The target was magnesium-dependent phosphatase 1.

Target sequence: MARLPKLAVFDLDYTLWPFWVDTHVDPPFHRSRDGTVRDSRSRTVRLYPDVPEVLRLQGLGVPVAPASRTGEIEGANQLLELFDLIRYFVRREIYPGSKVTHFKRLQQKTGVPFSQMIFFDDEKRNIVDVSKLGVTCVHVQNGMNLQTLTQGLETFAKAQVGP

Starting minibinder: MSSSDLSEEEIKNALYDIIGRLALLVKLVKREAEARGVESRYRGRAEELVIRVKAAISAERLAELLDEIIELYEEIRRQ

Computed backbone of the complex, before any changes:
């Protein structure tokens, strides 16, 4: 099989879940009796369907981490806990700012060079900023799914072969 | 020699921090409209504002958006 990245990084809003956590939902969140996750107005909050399977990439020896610019830091972390996703992540970079800052901190904390990272994000301005570091970036259009993951890993592998 | 000059990265960090704070402020304004029973009247304007906040690329544009958010809040409070 083709060479795998040493770290896979994911945006949150419109990448793991179909909303802006600082806009469309109202923390605090909780798990309801029927097992669904809900906000303080009892709106059901869900991941994109494939997300747990995408994050099982960690089981193939590829560490995973979120990188989010949201100012709704506590709420985002609460959702990650309620959706039982915390255990997949080696680090979490969730705070406002340019994602260049998030990636520099990920490199410092993990020791993974930028050229060995892959990044999935729905917002093109983040793709432009982070790709300048040498990270393989994948523009996500309909949230993460297995097809987008597979295509991204193929793009990463091709970048490693070079001329 | 000026130690007050901001790097491009520092400017982007500041702009993205302001964007995040303005998005939360619009959410607060929406909660005020809800408390006054007029949320449906202002929902469209609030959503349009947050979209423009998230698309903003300059401090000048964000300052204009803050003024619009404040005007919306004050209009709602008069309800």
């Amino acid at each position: 099989m083709a060479r795998l990245p040493k770290l896979a990084v994911f945006d949150l809003d419109y990448t793991l879940w179909p909303f802006w956590v600082d806009t469309h939902v109202d923390p605090p969140f909780h798990r309801s009796r029927d097992g669904t996750v809900r906000d303080s107005r009892s709106r059901t909050v869900r991941l994109y369907p494939d997300v747990p399977e995408v994050l099982r990439l960690q089981g193939l020896g590829v560490p995973v981490a979120p990188a989010s610019r949201t100012g709704e830091i506590e709420g985002a972390n609460q959702l990650l806990e309620l959706f039982d996703l915390i255990r997949y992540f080696v680090r979490r970079e969730i705070y406002p700012g340019s994602k260049v800052t998030h990636f520099k901190r990920l490199q410092q904390k993990t020791g993974v060079p930028f050229s060995q990272m892959i990044f999935f994000d729905d917002e093109k301005r983040n793709i432009v900023d982070v790709s300048k570091l040498g990270v393989t970036c994948v523009h996500v259009q309909n949230g993460m799914n297995l097809q987008t993951l597979t295509q991204g890993l193929e793009t990463f592998a091709k970048a490693q072969v070079g001329p | 020699m000026s130690s007050s000059d901001l790097s491009e990265e520092e400017i982007k960090n500041a702009l993205y921090d302001i964007i995040g704070r303005l998005a939360l402020l619009v959410k607060l304004v929406k909660r005020e409209a809800e408390a006054r029973g007029v949320e449906s009247r202002y929902r469209g304007r609030a959503e349009e504002l947050v979209i423009r906040v998230k698309a903003a690329i300059s401090a000048e544009r964000l300052a204009e958006l803050l003024d619009e958010i404040i005007e919306l809040y004050e209009e709602i409070r008069r309800q």

All structures, and all gains, losses and ties in binding, were computed rather than measured.

E34Q+K54E was predicted to be strongly unfavorable relative to the starting design. Binder E34 had formed a salt bridge with target R41, while binder K54 had paired with target D22 and rested against W20. The variant could not be placed reliably. Repulsion from target D22 was plausible, but neither substitution was tested alone.

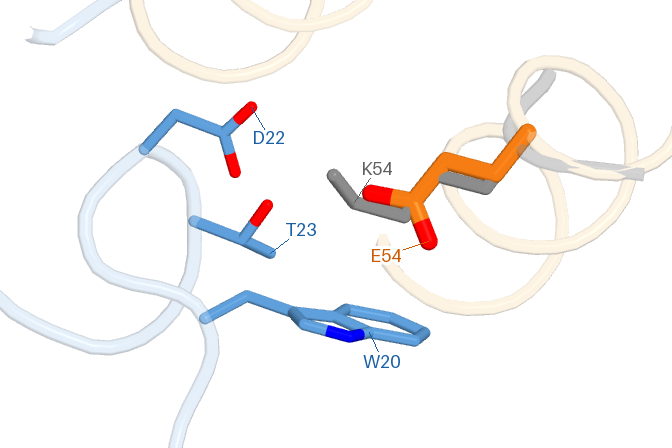
K54E overlaid on the earlier pose, with the old side chain gray, the new one orange and target W20, D22 and T23 blue. These views use one predicted model apiece and draw its polar contacts as dashes; the description keeps to bonds found in a majority of the models.

The E9K+A56I variant was expected to associate less readily than the starting design. Its binding geometry was uncertain. Binder E9 had engaged target T101 and K104, so a lysine there may have been repelled. Binder A56 had reached target R125 through a backbone hydrogen bond.

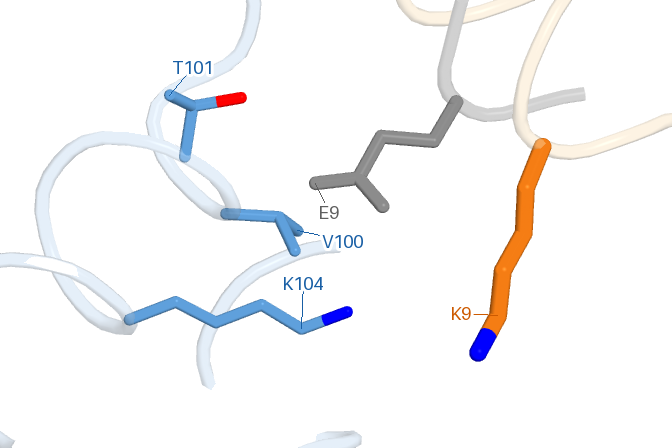
E9K with target V100, T101 and K104.

K27S+R31F produced looser predicted binding than the starting design. Binder K27 had hydrogen-bonded to the backbone of target V21 and V25, and binder R31 had paired with target D26. The replacements only grazed this loop, suggesting that it suited long, positive side chains.

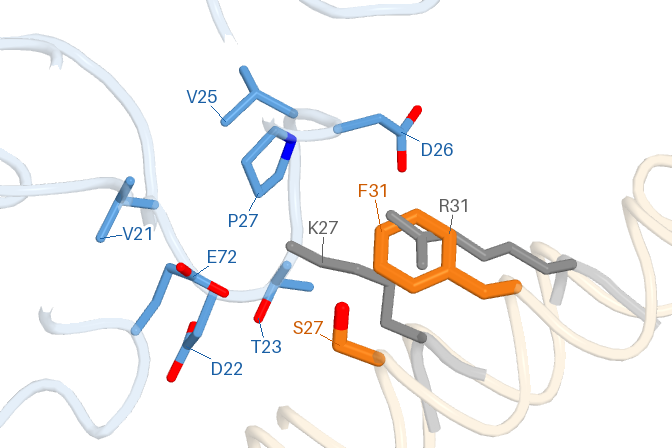
K27S+R31F with target V21, D22, V25, D26 and P27.

D17I+V50A was favorable in the predictions and became the current lead. Binder I17 lay against target P96, as the aspartate had, while the smaller A50 eased away from target W20 and T23. A nonpolar partner probably suited the proline ring better, although either substitution could have contributed.

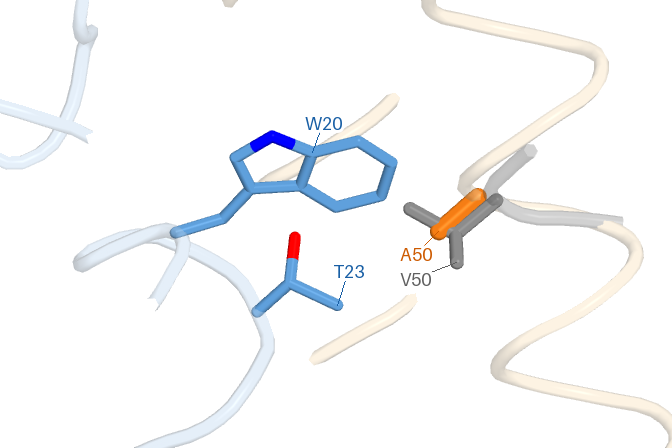
V50A with target W20 and T23.

The E9Y+E39D variant was modelled to associate less readily than the current lead. Binder Y9 kept contact with target V100 and hydrogen-bonded to T101, but gave up the salt bridge to K104. Binder position 39 made no stable contact, leaving the lost charge pair as the likelier cause.

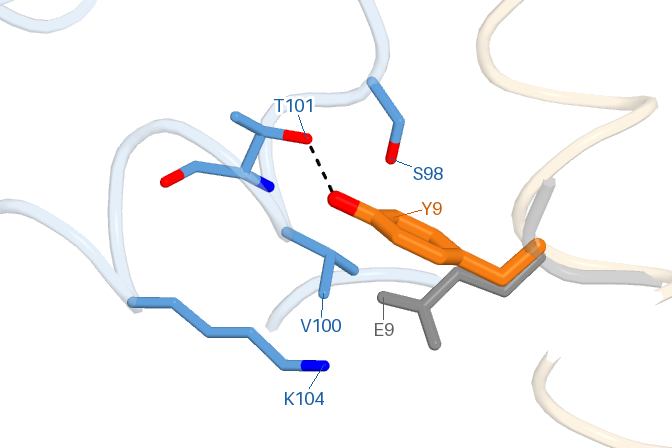
E9Y with target V100, T101 and K104.

A50W+I51Y gave predicted binding about equivalent to the current lead and was not kept. Binder W50 covered target W20, D22 and T23 and hydrogen-bonded to D22. However, binder position 51 left target W20 and binder L24 left target D22, so gains and losses may have cancelled.

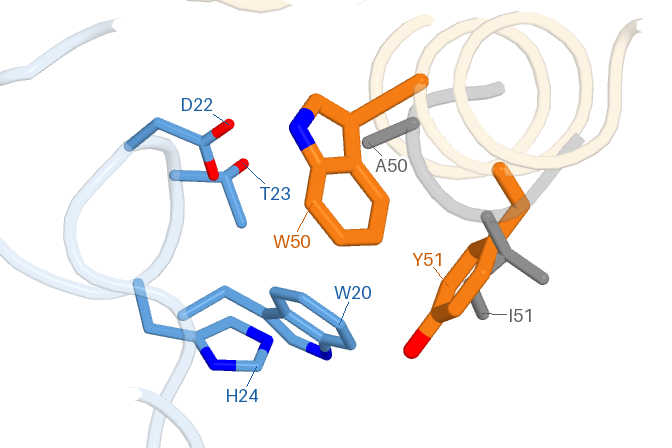
A50W+I51Y with target W20, D22, T23 and H24.

E9W+K27V was computed to be highly unfavorable. No dependable pose emerged. The substitutions removed the binder charges that had paired with target K104 and E72, respectively, and valine could not supply the lysine's hydrogen bonds to the target backbone.

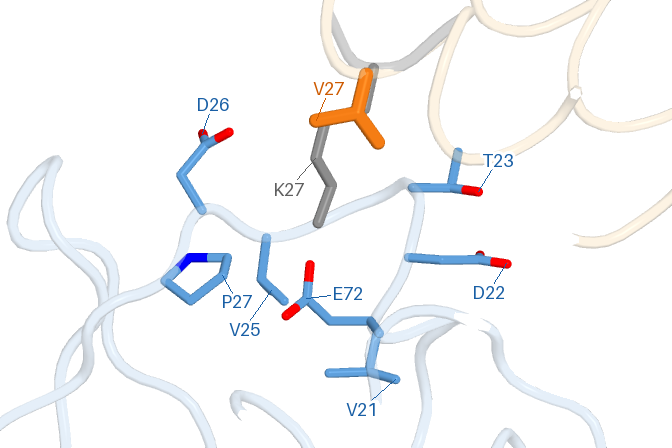
K27V overlaid on the earlier pose, with target V21, D22, V25 and E72.

With N13E+E74R, the binder was expected to associate less readily than the current lead. Binder E13 kept the hydrogen bond to the target S98 backbone and added one to T101, but binder E9 lost its salt bridge to target K104. That disturbance may have outweighed the new bond. Binder position 74 stayed off the interface.

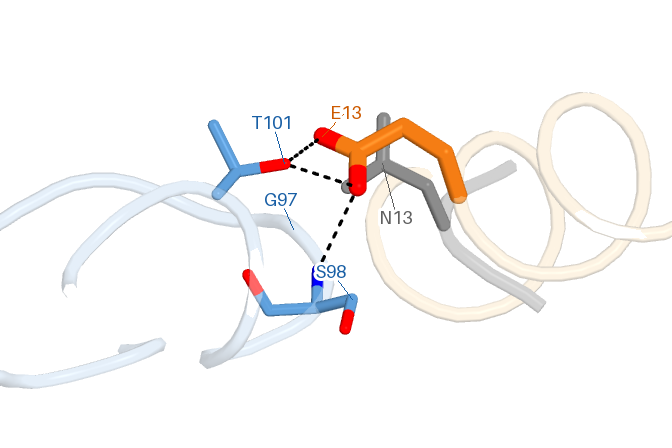
N13E with target G97, S98 and T101.

Y16Q+R43Y produced much looser predicted binding than the current lead. Binder Y16 had nestled among target R69, G97, S98 and R125 and hydrogen-bonded to D129. Glutamine reached only R69 and G97. As binder position 43 had no lasting contact, losing the tyrosine was the probable cause.

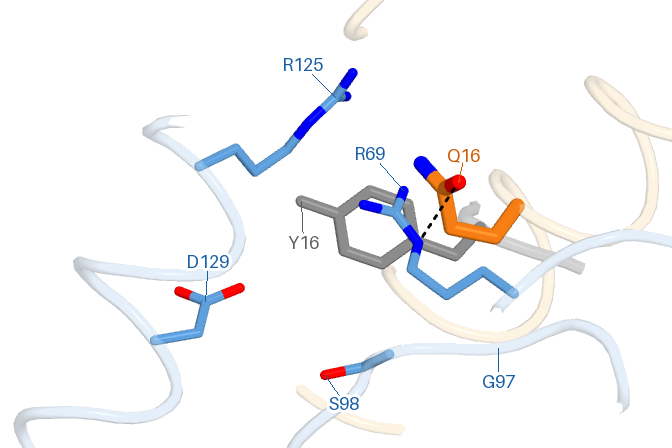
Y16Q with target R69, G97, S98, R125 and D129.

I17D+E47Q was predicted to be markedly unfavorable. Binder D17 still touched target P96, and binder Q47 gained a hydrogen bond to target H24, so the contacts alone did not explain the drop. A cost for burying charge against proline would fit both this result and the earlier gain with D17I+V50A.

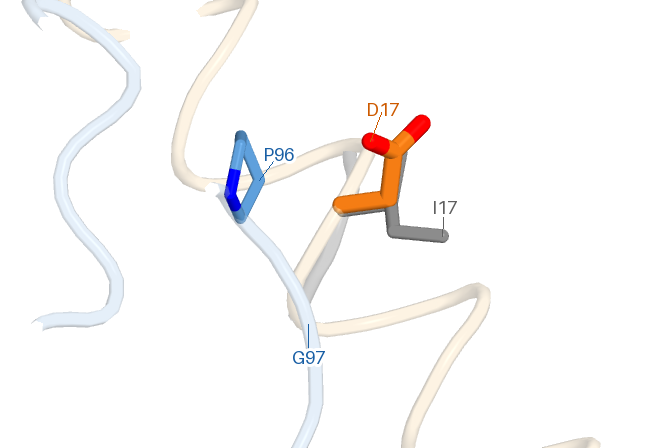
I17D with target P96 and G97.

The E9H+E39H variant was modelled to associate far less readily than the current lead. Binder H9 merely brushed target S98 and T101, abandoning V100 and K104, while binder position 39 remained unengaged. Binder Y16, L24 and K27 also lost some packing, suggesting a wider loosening.

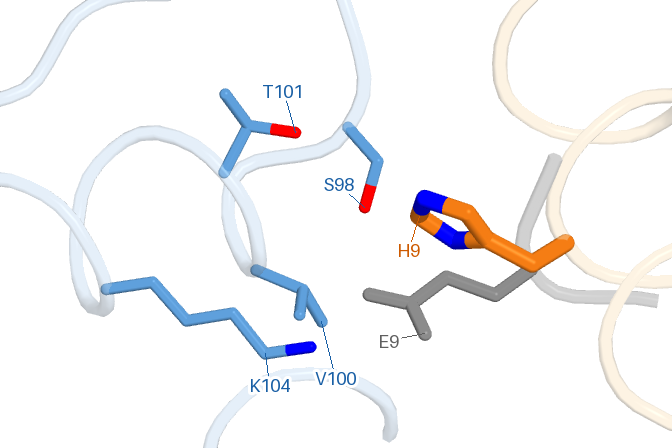
E9H with target S98, V100, T101 and K104.

N13D+Y16W weakened predicted binding relative to the current lead. Binder D13 preserved the bond to the target S98 backbone, but binder W16 lost the tyrosine's contacts with target S98 and D129. A larger ring may have fitted less well, though the added negative charge could also have mattered.

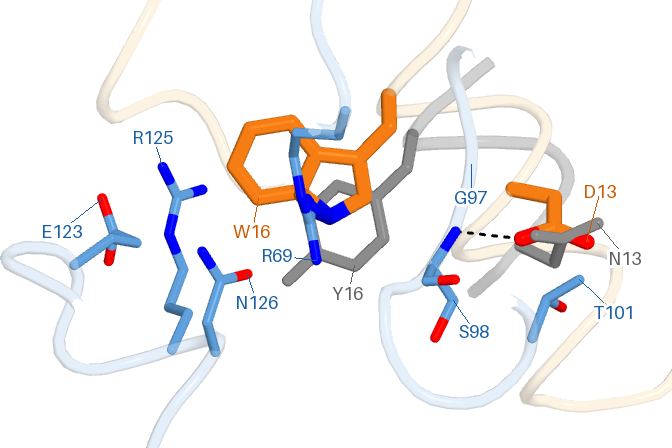
N13D+Y16W with target R69, G97, S98, T101 and R125.

S3F+G20A was strongly favorable in the predictions and joined D17I+V50A in the current lead. Binder A20 settled against target P96, where glycine had made no stable contact, and binder A23 now met target D22. Binder F3 stayed clear of the target. Alanine plausibly filled a gap and steadied the first helix, but its effect was not isolated.

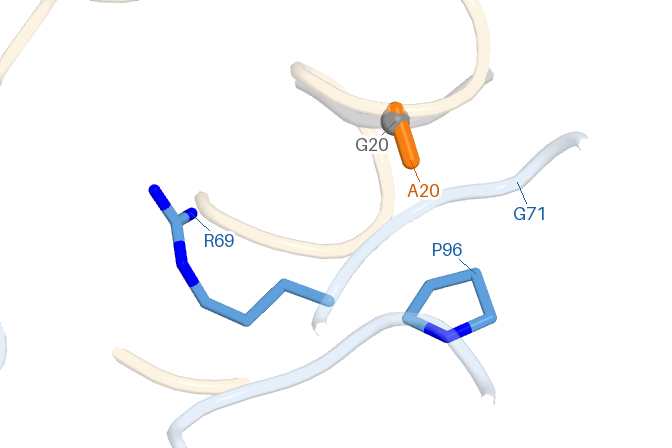
G20A with target R69, G71 and P96.

The E34K+K54R variant was expected to associate much less readily than this new lead. Binder K34 faced target R41 with a like charge in place of a salt bridge. Binder R54 kept the lysine's contacts and added a pairing with target D13, but approached the positive R69. Repulsion at either site may have contributed, and binder R31 also lost target D26.

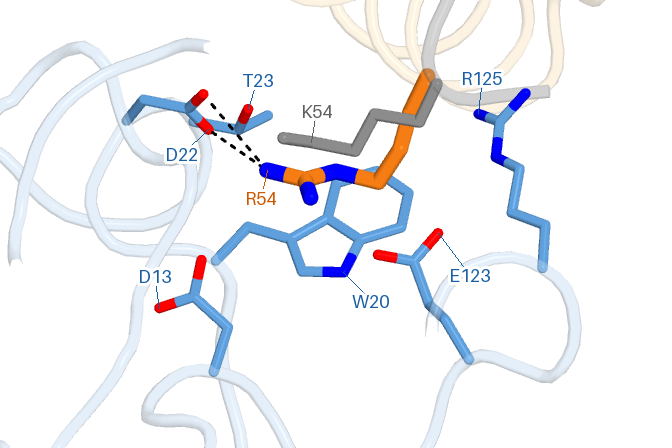
K54R with target D13, W20, D22 and R125.

N13H+E34K produced looser computed binding than the current lead. Binder H13 added contacts with target G97 and T101, but binder K34 again confronted target R41, and binder R31 again parted from target D26. The recurrence pointed toward the charge reversal as a liability.

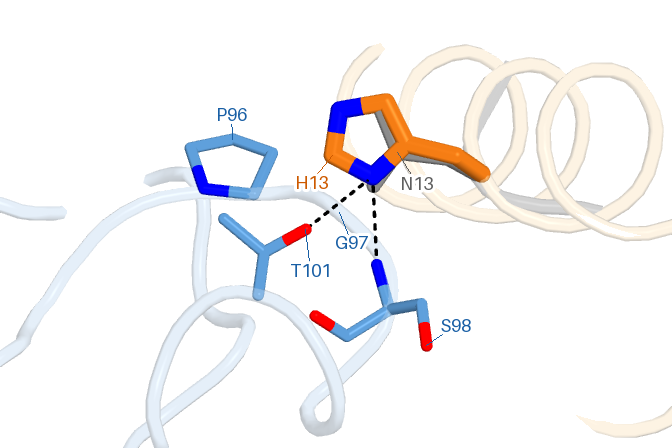
N13H with target G97, S98 and T101.

E39W+I57K was predicted to be unfavorable. Binder position 39 lost a marginal contact with target R41, and binder position 57 still only skimmed target R125. These small changes did not clearly explain the result, although hydrogen bonds from binder K30 to target T23 and from binder E47 to target H24 also disappeared.

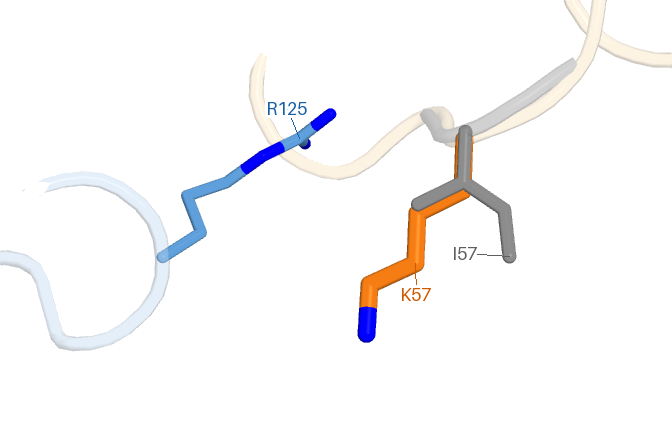
I57K with target R125.

The N13L+K54R variant was modelled to associate far less readily than the current lead. Its position on the target was unresolved. Leucine lacked the polar group that binder N13 had offered the target S98 backbone. Both variants containing K54R fared much worse, which cast suspicion on arginine without isolating it.

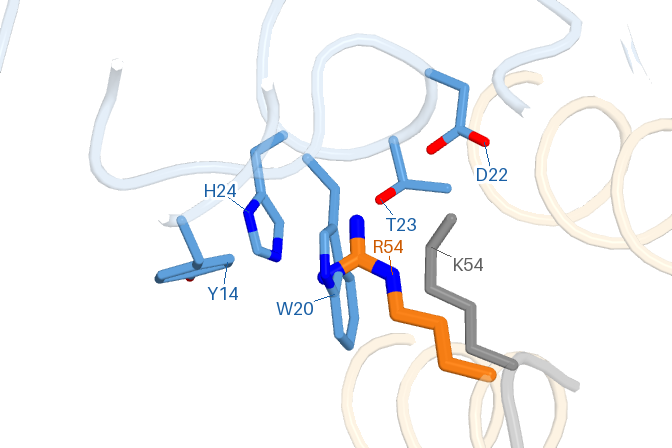
K54R overlaid on the earlier pose, with target Y14, W20, D22 and T23.

Y16F+E34D gave much looser predicted binding than the current lead. Lacking the hydroxyl, binder F16 lost the hydrogen bonds to target R125 and D129, along with packing against R125. Binder D34 still paired with target R41, but binder R31 lost target D26. The missing hydroxyl and the shorter acid may both have mattered.

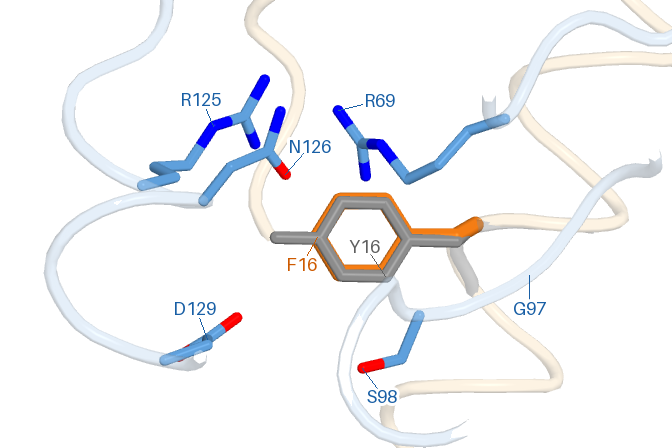
Y16F with target R69, G97, S98, R125 and D129.

The best design overall carried S3F+D17I+G20A+V50A. It was predicted to bind far better than the starting design, with a confidently modelled interface.

Final sequence: MSFSDLSEEEIKNALYIIIARLALLVKLVKREAEARGVESRYRGRAEELAIRVKAAISAERLAELLDEIIELYEEIRRQ

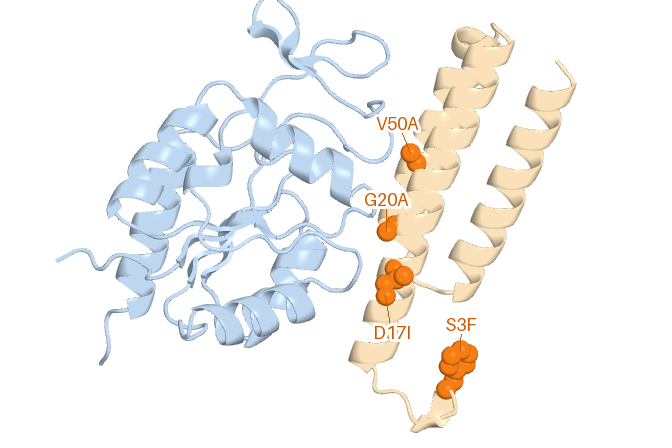
The final complex, with the target pale blue, the binder pale orange and side chains that differ from the start as orange spheres.

The predictions favored a binder whose first helix presented nonpolar side chains to target P96, with isoleucine at 17 and alanine at 20, although each arrived alongside another substitution. Nearby, they favored tyrosine at binder position 16, its ring against target R69, G97 and S98 and its hydroxyl available to R125 and D129. Asparagine at binder position 13 supplied a neutral hydrogen-bonding partner for the target S98 backbone.

Around this center, the preferred design matched the target's charges. Binder K12 paired with target D129, R31 with target D26, and E34 with target R41. Binder K27 reached both target E72 and the backbone of V21, D22 and V25. On the second helix, binder K54 paired with target D22 and joined binder A50 and I51 against target W20. Glutamate remained preferred at binder position 9, though in the final model it touched only target V100.

The predictions argued against an acid at binder position 17, charge reversals at 9, 34 or 54, a short side chain at 27, and even conservative replacements of Y16 or K54, all inferred from paired substitutions. Extra bulk at binder positions 50 and 51 brought no net predicted gain.